The target is a DUF3224 family protein from Gammaproteobacteria.

Target sequence: MQLKGRFQITNWQESVITSFEQGAKLSKALVSQSYSGNITGSSEVQYQLNYETTGNACFNGFEFISGKLGDAPCQLTLKHDGTFEKGVAKSQFVIISSATHPELLGVTGLFTSGEAGQASYLMG

Starting nanobody, numbered sequentially along the chain: QLQLVESGGGLVQAGGSLRLSCTASGSSDRMGWFRQGPGKEREFVAVILGAIGNTYYVDSVKGRFTISRDNAKNTLYLQMNSLKSEDTAVYYCAAEVDIFGLPKYWGKGTRVTVSS

Computed backbone of the complex, before any changes:
């Protein structure tokens, strides 16, 4: 069984933790998202990002999704490991916690960014 | 708070060229251009990233548009060559573009009209 759909960034608040030479930096971001597809609802994400001088980055973080899967309430905590390369953000993630769907613990997934804050996700 | 002011829009014949400018009130290492054509949603055009200035473009403008910046003047440019009628739009400067391509700050826009 696969869960798929899209999410939309609705708020992105990023702060520099440490600046390096030539624009390289460590940042953190507090992010809000809206989900559609098999999961509907919203999420909050905390990312840490390491930017290279090229503008490419790697990032990790935790996301809490709160919404519905079908007609049932759905709450999932995801652990992300991702990259931003050639203008595209991608993540491989795992579901690490869920009070509503313990059967989904350990399920892996991915997202790939599209345009204007949108991304496609696939879980399972 | 970052302020962005675009200039350089106008009326131009198809096949012509135009250069847009955007002056920012402070520095940003991730800046870009978006546009909104008549009856359409705002769409990505180009972004310049990082200190080296890696650039990315929507496919429809590749080879025709060039994004660049002058860091000393906090000014972003969009050189538009070989203009087509479908390039008619209000062009918006954007800053603090996140890794999902969503800017935090927008300019008010400058209108470009390409006549056939």
């Amino acid at each position: 069984m696969q869960l798929k759909g899209r999410f939309q960034i609705t708020n992105w608040q990023e702060s520099v933790i440490t600046s390096f030479e030539q624009g390289a930096k460590l940042s953190k971001a507090l992010v809000s998202q809206s989900y559609s597809g098999n999961i509907t609802g919203s999420s909050e994400v905390q990312y840490q990002l390491n930017y290279e001088t090229t503008g490419n980055a790697c990032f990790n973080g935790f996301e809490f999704i709160s919404g519905k899967l079908g007609d049932a309430p759905c709450q999932l905590t995801l652990k992300h490991d991702g990259t931003f390369e050639k203008g595209v953000a991608k993540s491989q993630f795992v579901i690490i916690s869920s009070a509503t769907h313990p059967e989904l613990l350990g399920v892996t997934g991915l997202f790939t960014s599209g345009e204007a804050g949108q991304a496609s996700y696939l879980m399972g | 708070q970052l302020q962005l002011v675009e200039s350089g829009g106008g009326l131009v014949q198809a096949g012509g060229s135009l250069r847009l400018s955007c002056t920012a009130s402070g520095s940003s290492d991730r800046m870009g251009w978006f546009r909104q054509g008549p009856g359409k949603e705002r769409e990505f055009v180009a972004v310049i990233l990082g200190a080296i200035g890696n650039t990315y473009y929507v496919d429809s403008v590749k080879g025709r548009f060039t994004i660049s910046r002058d860091n000393a003047k906090n000014t972003l440019y969009l050189q538009m060559n070989s203009l087509k009628s479908e390039d008619t739009a209000v062009y918006y400067c954007a800053a603090e573009v996140d890794i999902f391509g969503l800017p935090k700050y927008w300019g008010k826009g400058t209108r470009v009209t390409v006549s056939s």

All structures and binding changes come from computational predictions of each variant's interface, not from measurements.

## Design 1: positions 98 and 100

Together, the binder substitutions p.Asp98Trp and p.Phe100His are predicted to weaken binding greatly. In the starting nanobody, the initial baseline, Asp98 rests against target Trp12, while Phe100 fills a largely hydrophobic target pocket that includes Phe7, Ile9, Trp12, Ala89 and Phe111. The variant cannot be placed reliably. Histidine may be too polar for the pocket, but its effect is inseparable from tryptophan's.

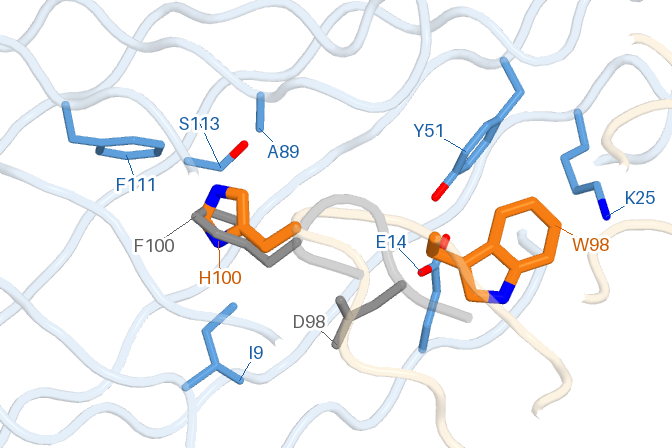
Substitutions p.Asp98Trp and p.Phe100His, with old side chains gray, new ones orange, and target residues including Ile9 and Phe111 blue. The close-ups each come from a single predicted structure, whose polar contacts are dashed; only those that persist from model to model count as bonds in the text.

## Design 2: position 49

With p.Leu49Asn, predicted affinity decreases. The binder's leucine lies against target Phe84, whereas asparagine only grazes target Gly55. Binder Ala51 and Ile52 also lose their backbone hydrogen bonds to target Thr53, suggesting that the hydrophobic contact steadies the adjoining loop.

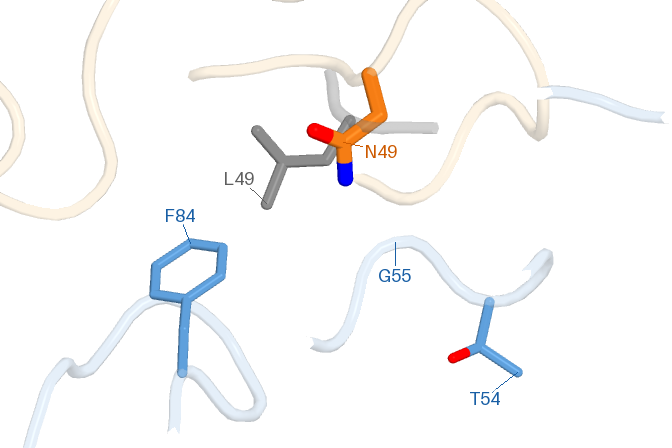
Substitution p.Leu49Asn beside target Thr54, Gly55 and Phe84.

## Design 3: positions 30 and 98

Combining p.Arg30Tyr and p.Asp98Leu gives a much poorer predicted binder. The original residues touch target Tyr51 and Trp12, respectively. Both substitutions exchange a charge for a more hydrophobic group, but without a dependable modelled arrangement, the contacts cannot explain the loss.

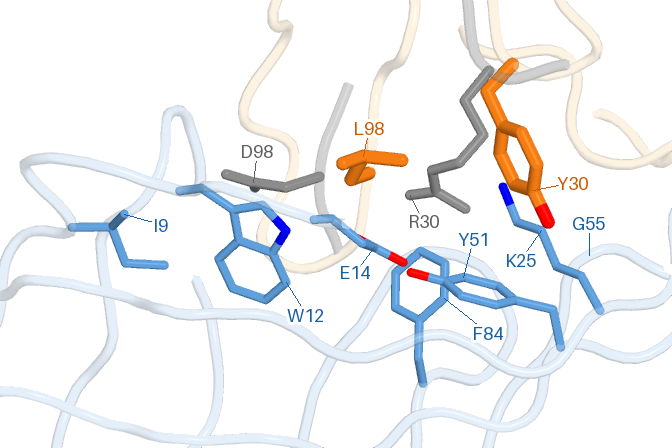
Substitutions p.Arg30Tyr and p.Asp98Leu with target Trp12, Glu14, Lys25 and Tyr51.

## Design 4: position 101

The modelled interface deteriorates sharply with p.Gly101Glu. Binder Gly101 only brushes target Ala116 and Gly117, and the variant's placement is uncertain. A carboxylate may be costly so near the hydrophobic pocket.

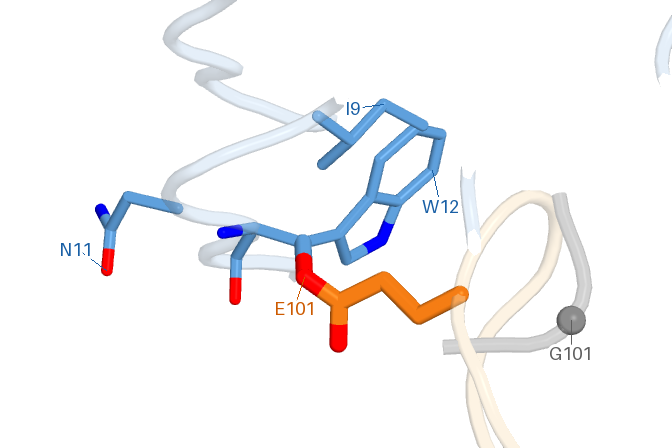
Substitution p.Gly101Glu with target Ile9, Asn11 and Trp12.

## Design 5: position 51

Substitution p.Ala51His leaves predicted affinity essentially unchanged. Like alanine, histidine touches target Gln22 and forms a backbone hydrogen bond with target Thr53, although binder Ile52 loses its own bond to that residue. The ring appears tolerated but is not retained.

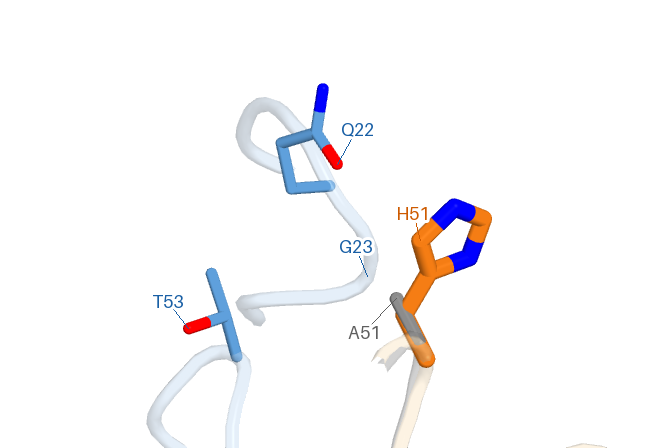
Substitution p.Ala51His near target Gln22, Gly23 and Thr53.

## Design 6: position 100

With p.Phe100Ile, the modelled interaction gets far weaker. Phenylalanine both occupies the pocket and makes a backbone hydrogen bond with target Gly117; isoleucine yields no trustworthy complex. Hydrophobicity alone seems insufficient, perhaps because a shorter, branched side chain cannot reproduce a flat ring's fit.

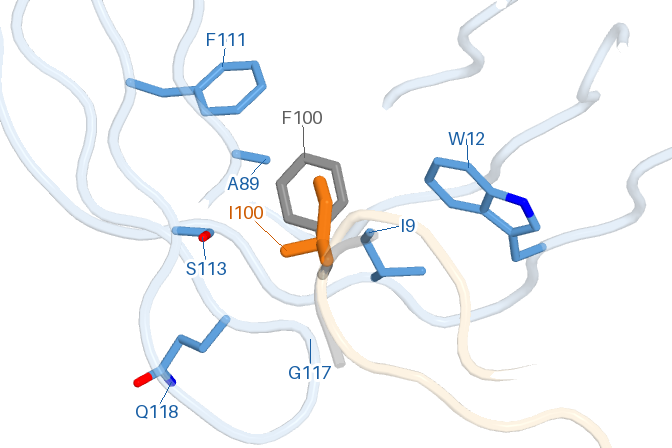
Substitution p.Phe100Ile among target Ile9, Trp12, Phe111 and Gly117.

## Design 7: position 100

Predicted affinity decreases steeply with p.Phe100Thr. Where phenylalanine reaches target Phe7, Trp12 and Phe111, threonine has no contacts that can be assigned reliably. Small and polar, it would probably leave this aromatic lining uncovered.

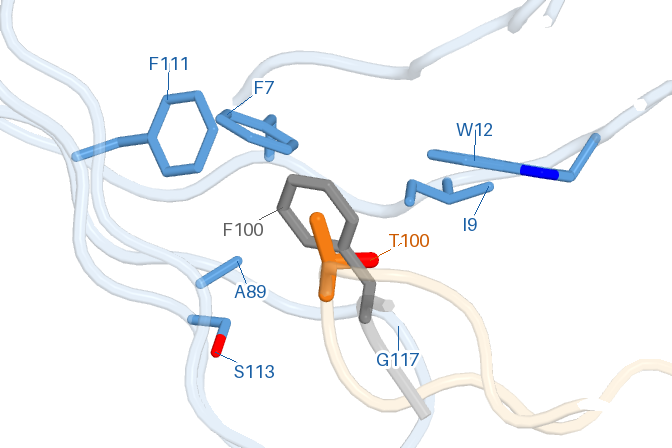
Substitution p.Phe100Thr among target Phe7, Trp12 and Phe111.

## Design 8: positions 54 and 101

The pair p.Asn54Ser and p.Gly101Phe is predicted to strengthen binding. Serine keeps asparagine's hydrogen bond to the backbone of target Thr54 but gives up the packing against it. Phenylalanine reaches target Phe84 and Gly87, covering surface that glycine cannot. That added burial is a plausible cause, although neither substitution is tested alone. Both enter the baseline.

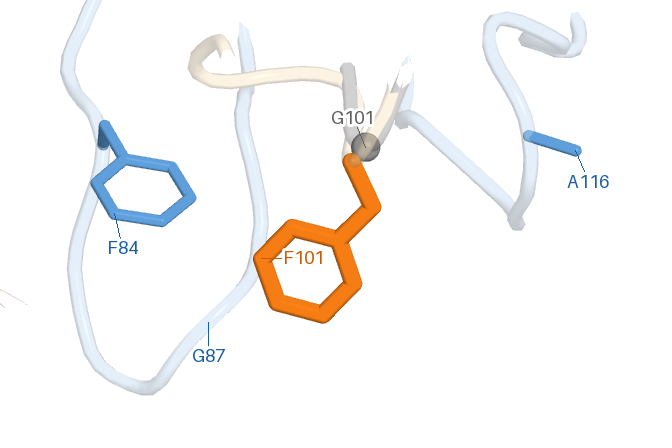
Substitution p.Gly101Phe with target Phe84, Gly87 and Ala116.

## Design 9: position 54

The modelled interface improves with p.Ser54Thr, which is carried forward. The hydrogen bond to the backbone of target Thr54 persists, and the gains lie elsewhere: binder Tyr56 bonds to the backbones of target Lys86 and Gly87, and binder Leu102 meets target Ala116. Threonine's extra methyl group may restrict the local conformation and subtly reseat the nanobody.

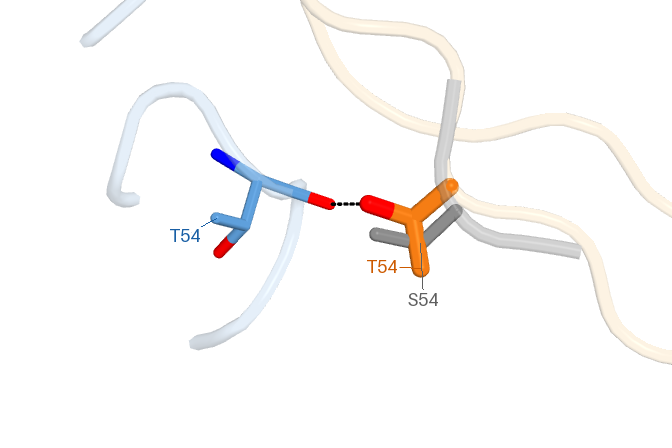
Binder substitution p.Ser54Thr beside the target's Thr54.

## Design 10: position 98

Introducing p.Asp98Asn produces a better predicted binder and a new baseline. The neutral amide rests on target Trp12, as the similarly sized carboxylate does. Binder Arg30 gains a hydrogen bond to the backbone of target Gly55, losing both a salt bridge with target Glu14 and an unfavorable proximity to target Lys25. Binder Phe100 also loses contact with target Ala119. Removing the negative charge may let the arginine settle more favorably.

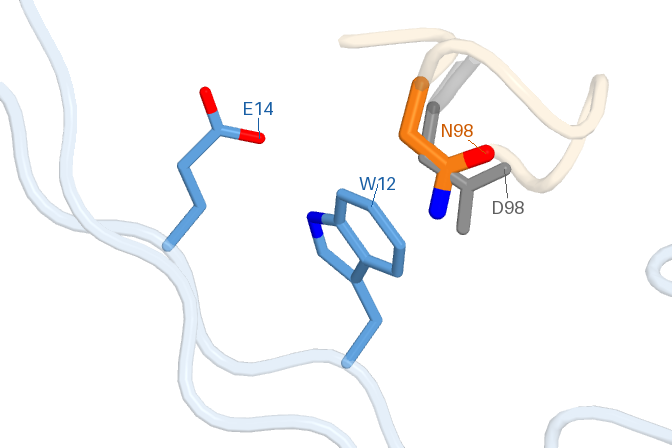
Substitution p.Asp98Asn near target Trp12 and Glu14.

## Design 11: position 99

The modelled interaction gets weaker with p.Ile99Thr. Isoleucine spans a hydrophobic patch on the target's strands, comprising Trp12, Leu49, Tyr51, Phe59, Phe84 and Ala89, of which threonine keeps only Tyr51 and Phe84. Binder Arg30 and Ala51 also lose their packing against target Tyr51 and Gln22, respectively. The patch appears to need a larger, nonpolar partner.

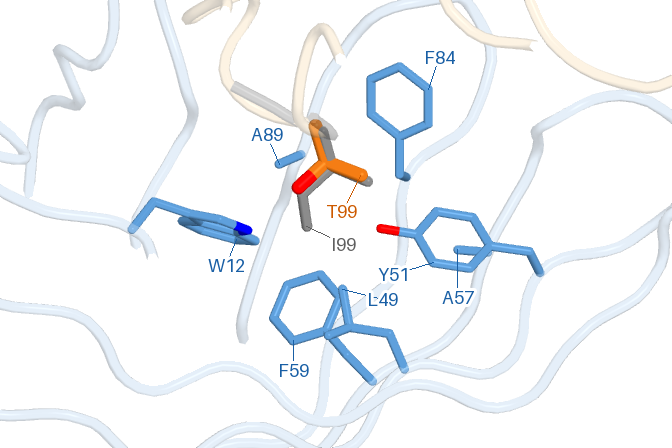
Substitution p.Ile99Thr among target Trp12, Leu49, Tyr51, Phe59 and Phe84.

## Design 12: position 100

Substitution p.Phe100Glu is predicted to weaken binding severely. Glutamate preserves the backbone hydrogen bond with target Gly117, but of the ring's packing partners only target Ile9 remains. That bond apparently cannot compensate for lost packing and a charge in nonpolar surroundings.

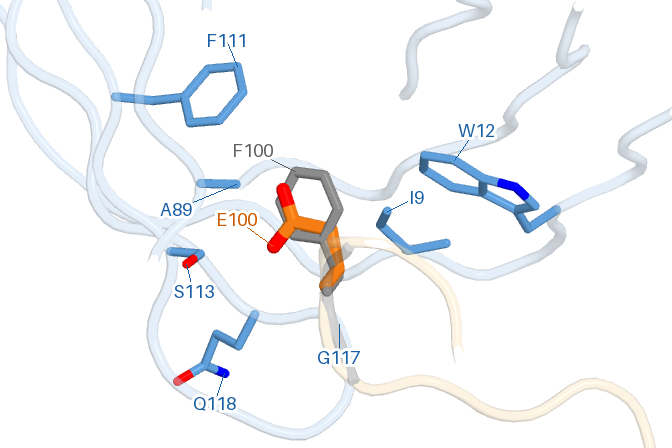
Substitution p.Phe100Glu with target Ile9, Trp12, Phe111 and Gly117.

## Design 13: positions 98 and 100

When p.Asn98Tyr accompanies p.Phe100Tyr, predicted affinity decreases greatly. Binder Tyr98 touches target Glu14 as well as Trp12, and Tyr100 retains phenylalanine's contacts, while binder Tyr56 loses its hydrogen bond to target Gly87. These modest differences do not explain so large a loss. A buried hydroxyl at 100 or excess bulk at 98 could contribute.

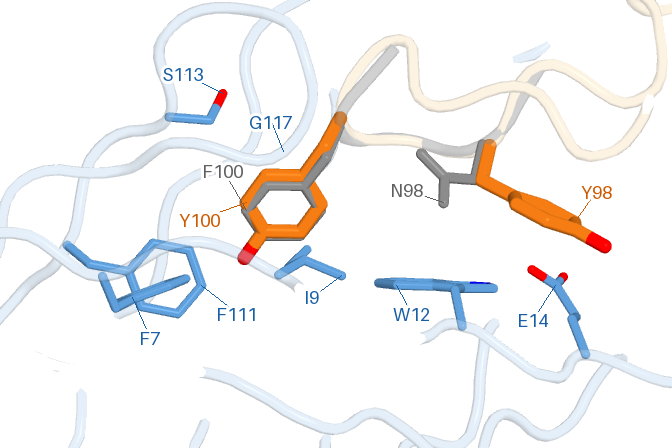
Substitutions p.Asn98Tyr and p.Phe100Tyr with target Trp12, Glu14 and Phe111.

## Design 14: positions 51 and 101

With p.Ala51Tyr and p.Phe101Met, the modelled interaction stays about as strong, and the baseline stands. Tyrosine keeps alanine's contacts and adds packing against target Thr53. Methionine covers target Phe84 and Gly87 as phenylalanine does, although binder Tyr56 loses its hydrogen bond to the latter. Position 101 may therefore accept different nonpolar side chains, unless the substitutions offset each other.

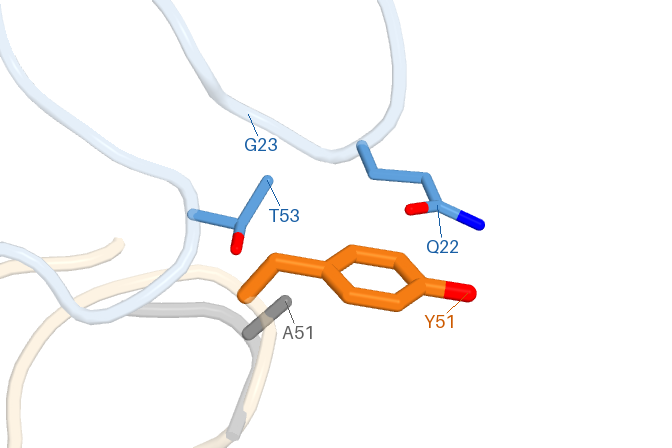
Substitution p.Ala51Tyr near target Gln22, Gly23 and Thr53.

## Design 15: position 56

Substitution p.Tyr56Phe makes little difference to predicted affinity and is not adopted. Removing the hydroxyl eliminates hydrogen bonds to target Asn56 and the backbones of target Lys86 and Gly87, yet the ring still lies against that loop. The bonds may contribute little net energy, since polar groups must shed water to form them.

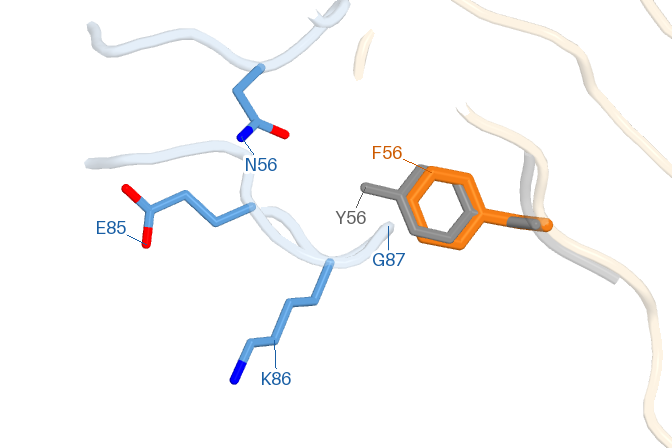
Substitution p.Tyr56Phe beside target Asn56, Lys86 and Gly87.

## Design 16: position 100

The p.Phe100Asp variant is a far poorer predicted binder. The extensive pocket contacts of phenylalanine give way to a complex too uncertain to interpret. Short and charged, aspartate is probably mismatched in both shape and chemistry.

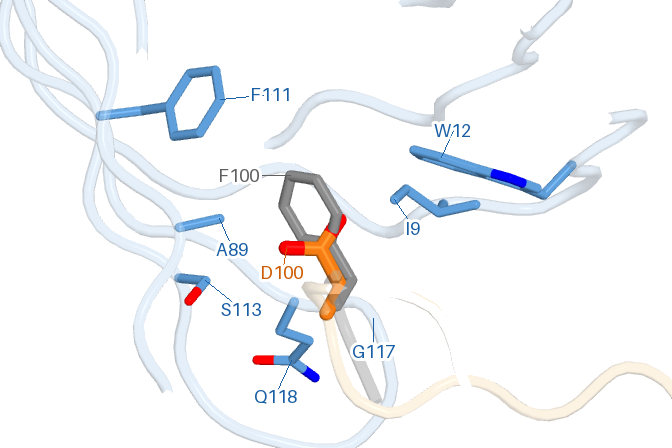
Substitution p.Phe100Asp, overlaid on the baseline's pose, with target Ile9, Trp12 and Phe111.

## The resulting interface

Design 10 is the best overall. It carries p.Asn54Thr, p.Asp98Asn and p.Gly101Phe relative to the starting nanobody and is a much better predicted binder, with a confidently modelled interface.

Final sequence: QLQLVESGGGLVQAGGSLRLSCTASGSSDRMGWFRQGPGKEREFVAVILGAIGTTYYVDSVKGRFTISRDNAKNTLYLQMNSLKSEDTAVYYCAAEVNIFFLPKYWGKGTRVTVSS

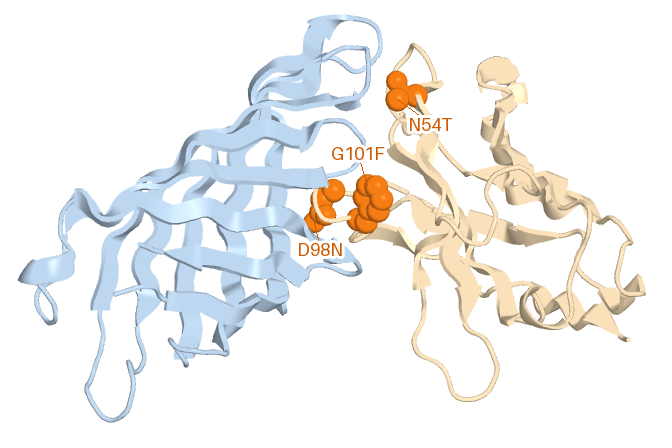
The final complex, with the target pale blue, the binder pale orange and side chains that differ from the start as orange spheres.

The predictions favor a hydrophobic center on the binder: Phe100 in the pocket lined by target Phe7, Trp12 and Phe111, Ile99 across the adjacent patch, and Leu49 against target Phe84. A sizeable nonpolar residue at 101, phenylalanine or possibly methionine, appears to extend this center. Around it, they favor neutral asparagine at binder position 98 and threonine at 54, hydrogen-bonded to the target backbone. Binder position 51 tolerates larger residues while keeping its backbone bond, and the ring at 56 can do without its hydroxyl.

The changes to avoid, on these predictions, are small polar residues at binder positions 49 and 99, glutamate at 101 and, above all, replacement of Phe100. Bulky residues at 98 also warrant caution, although they appear only alongside other substitutions.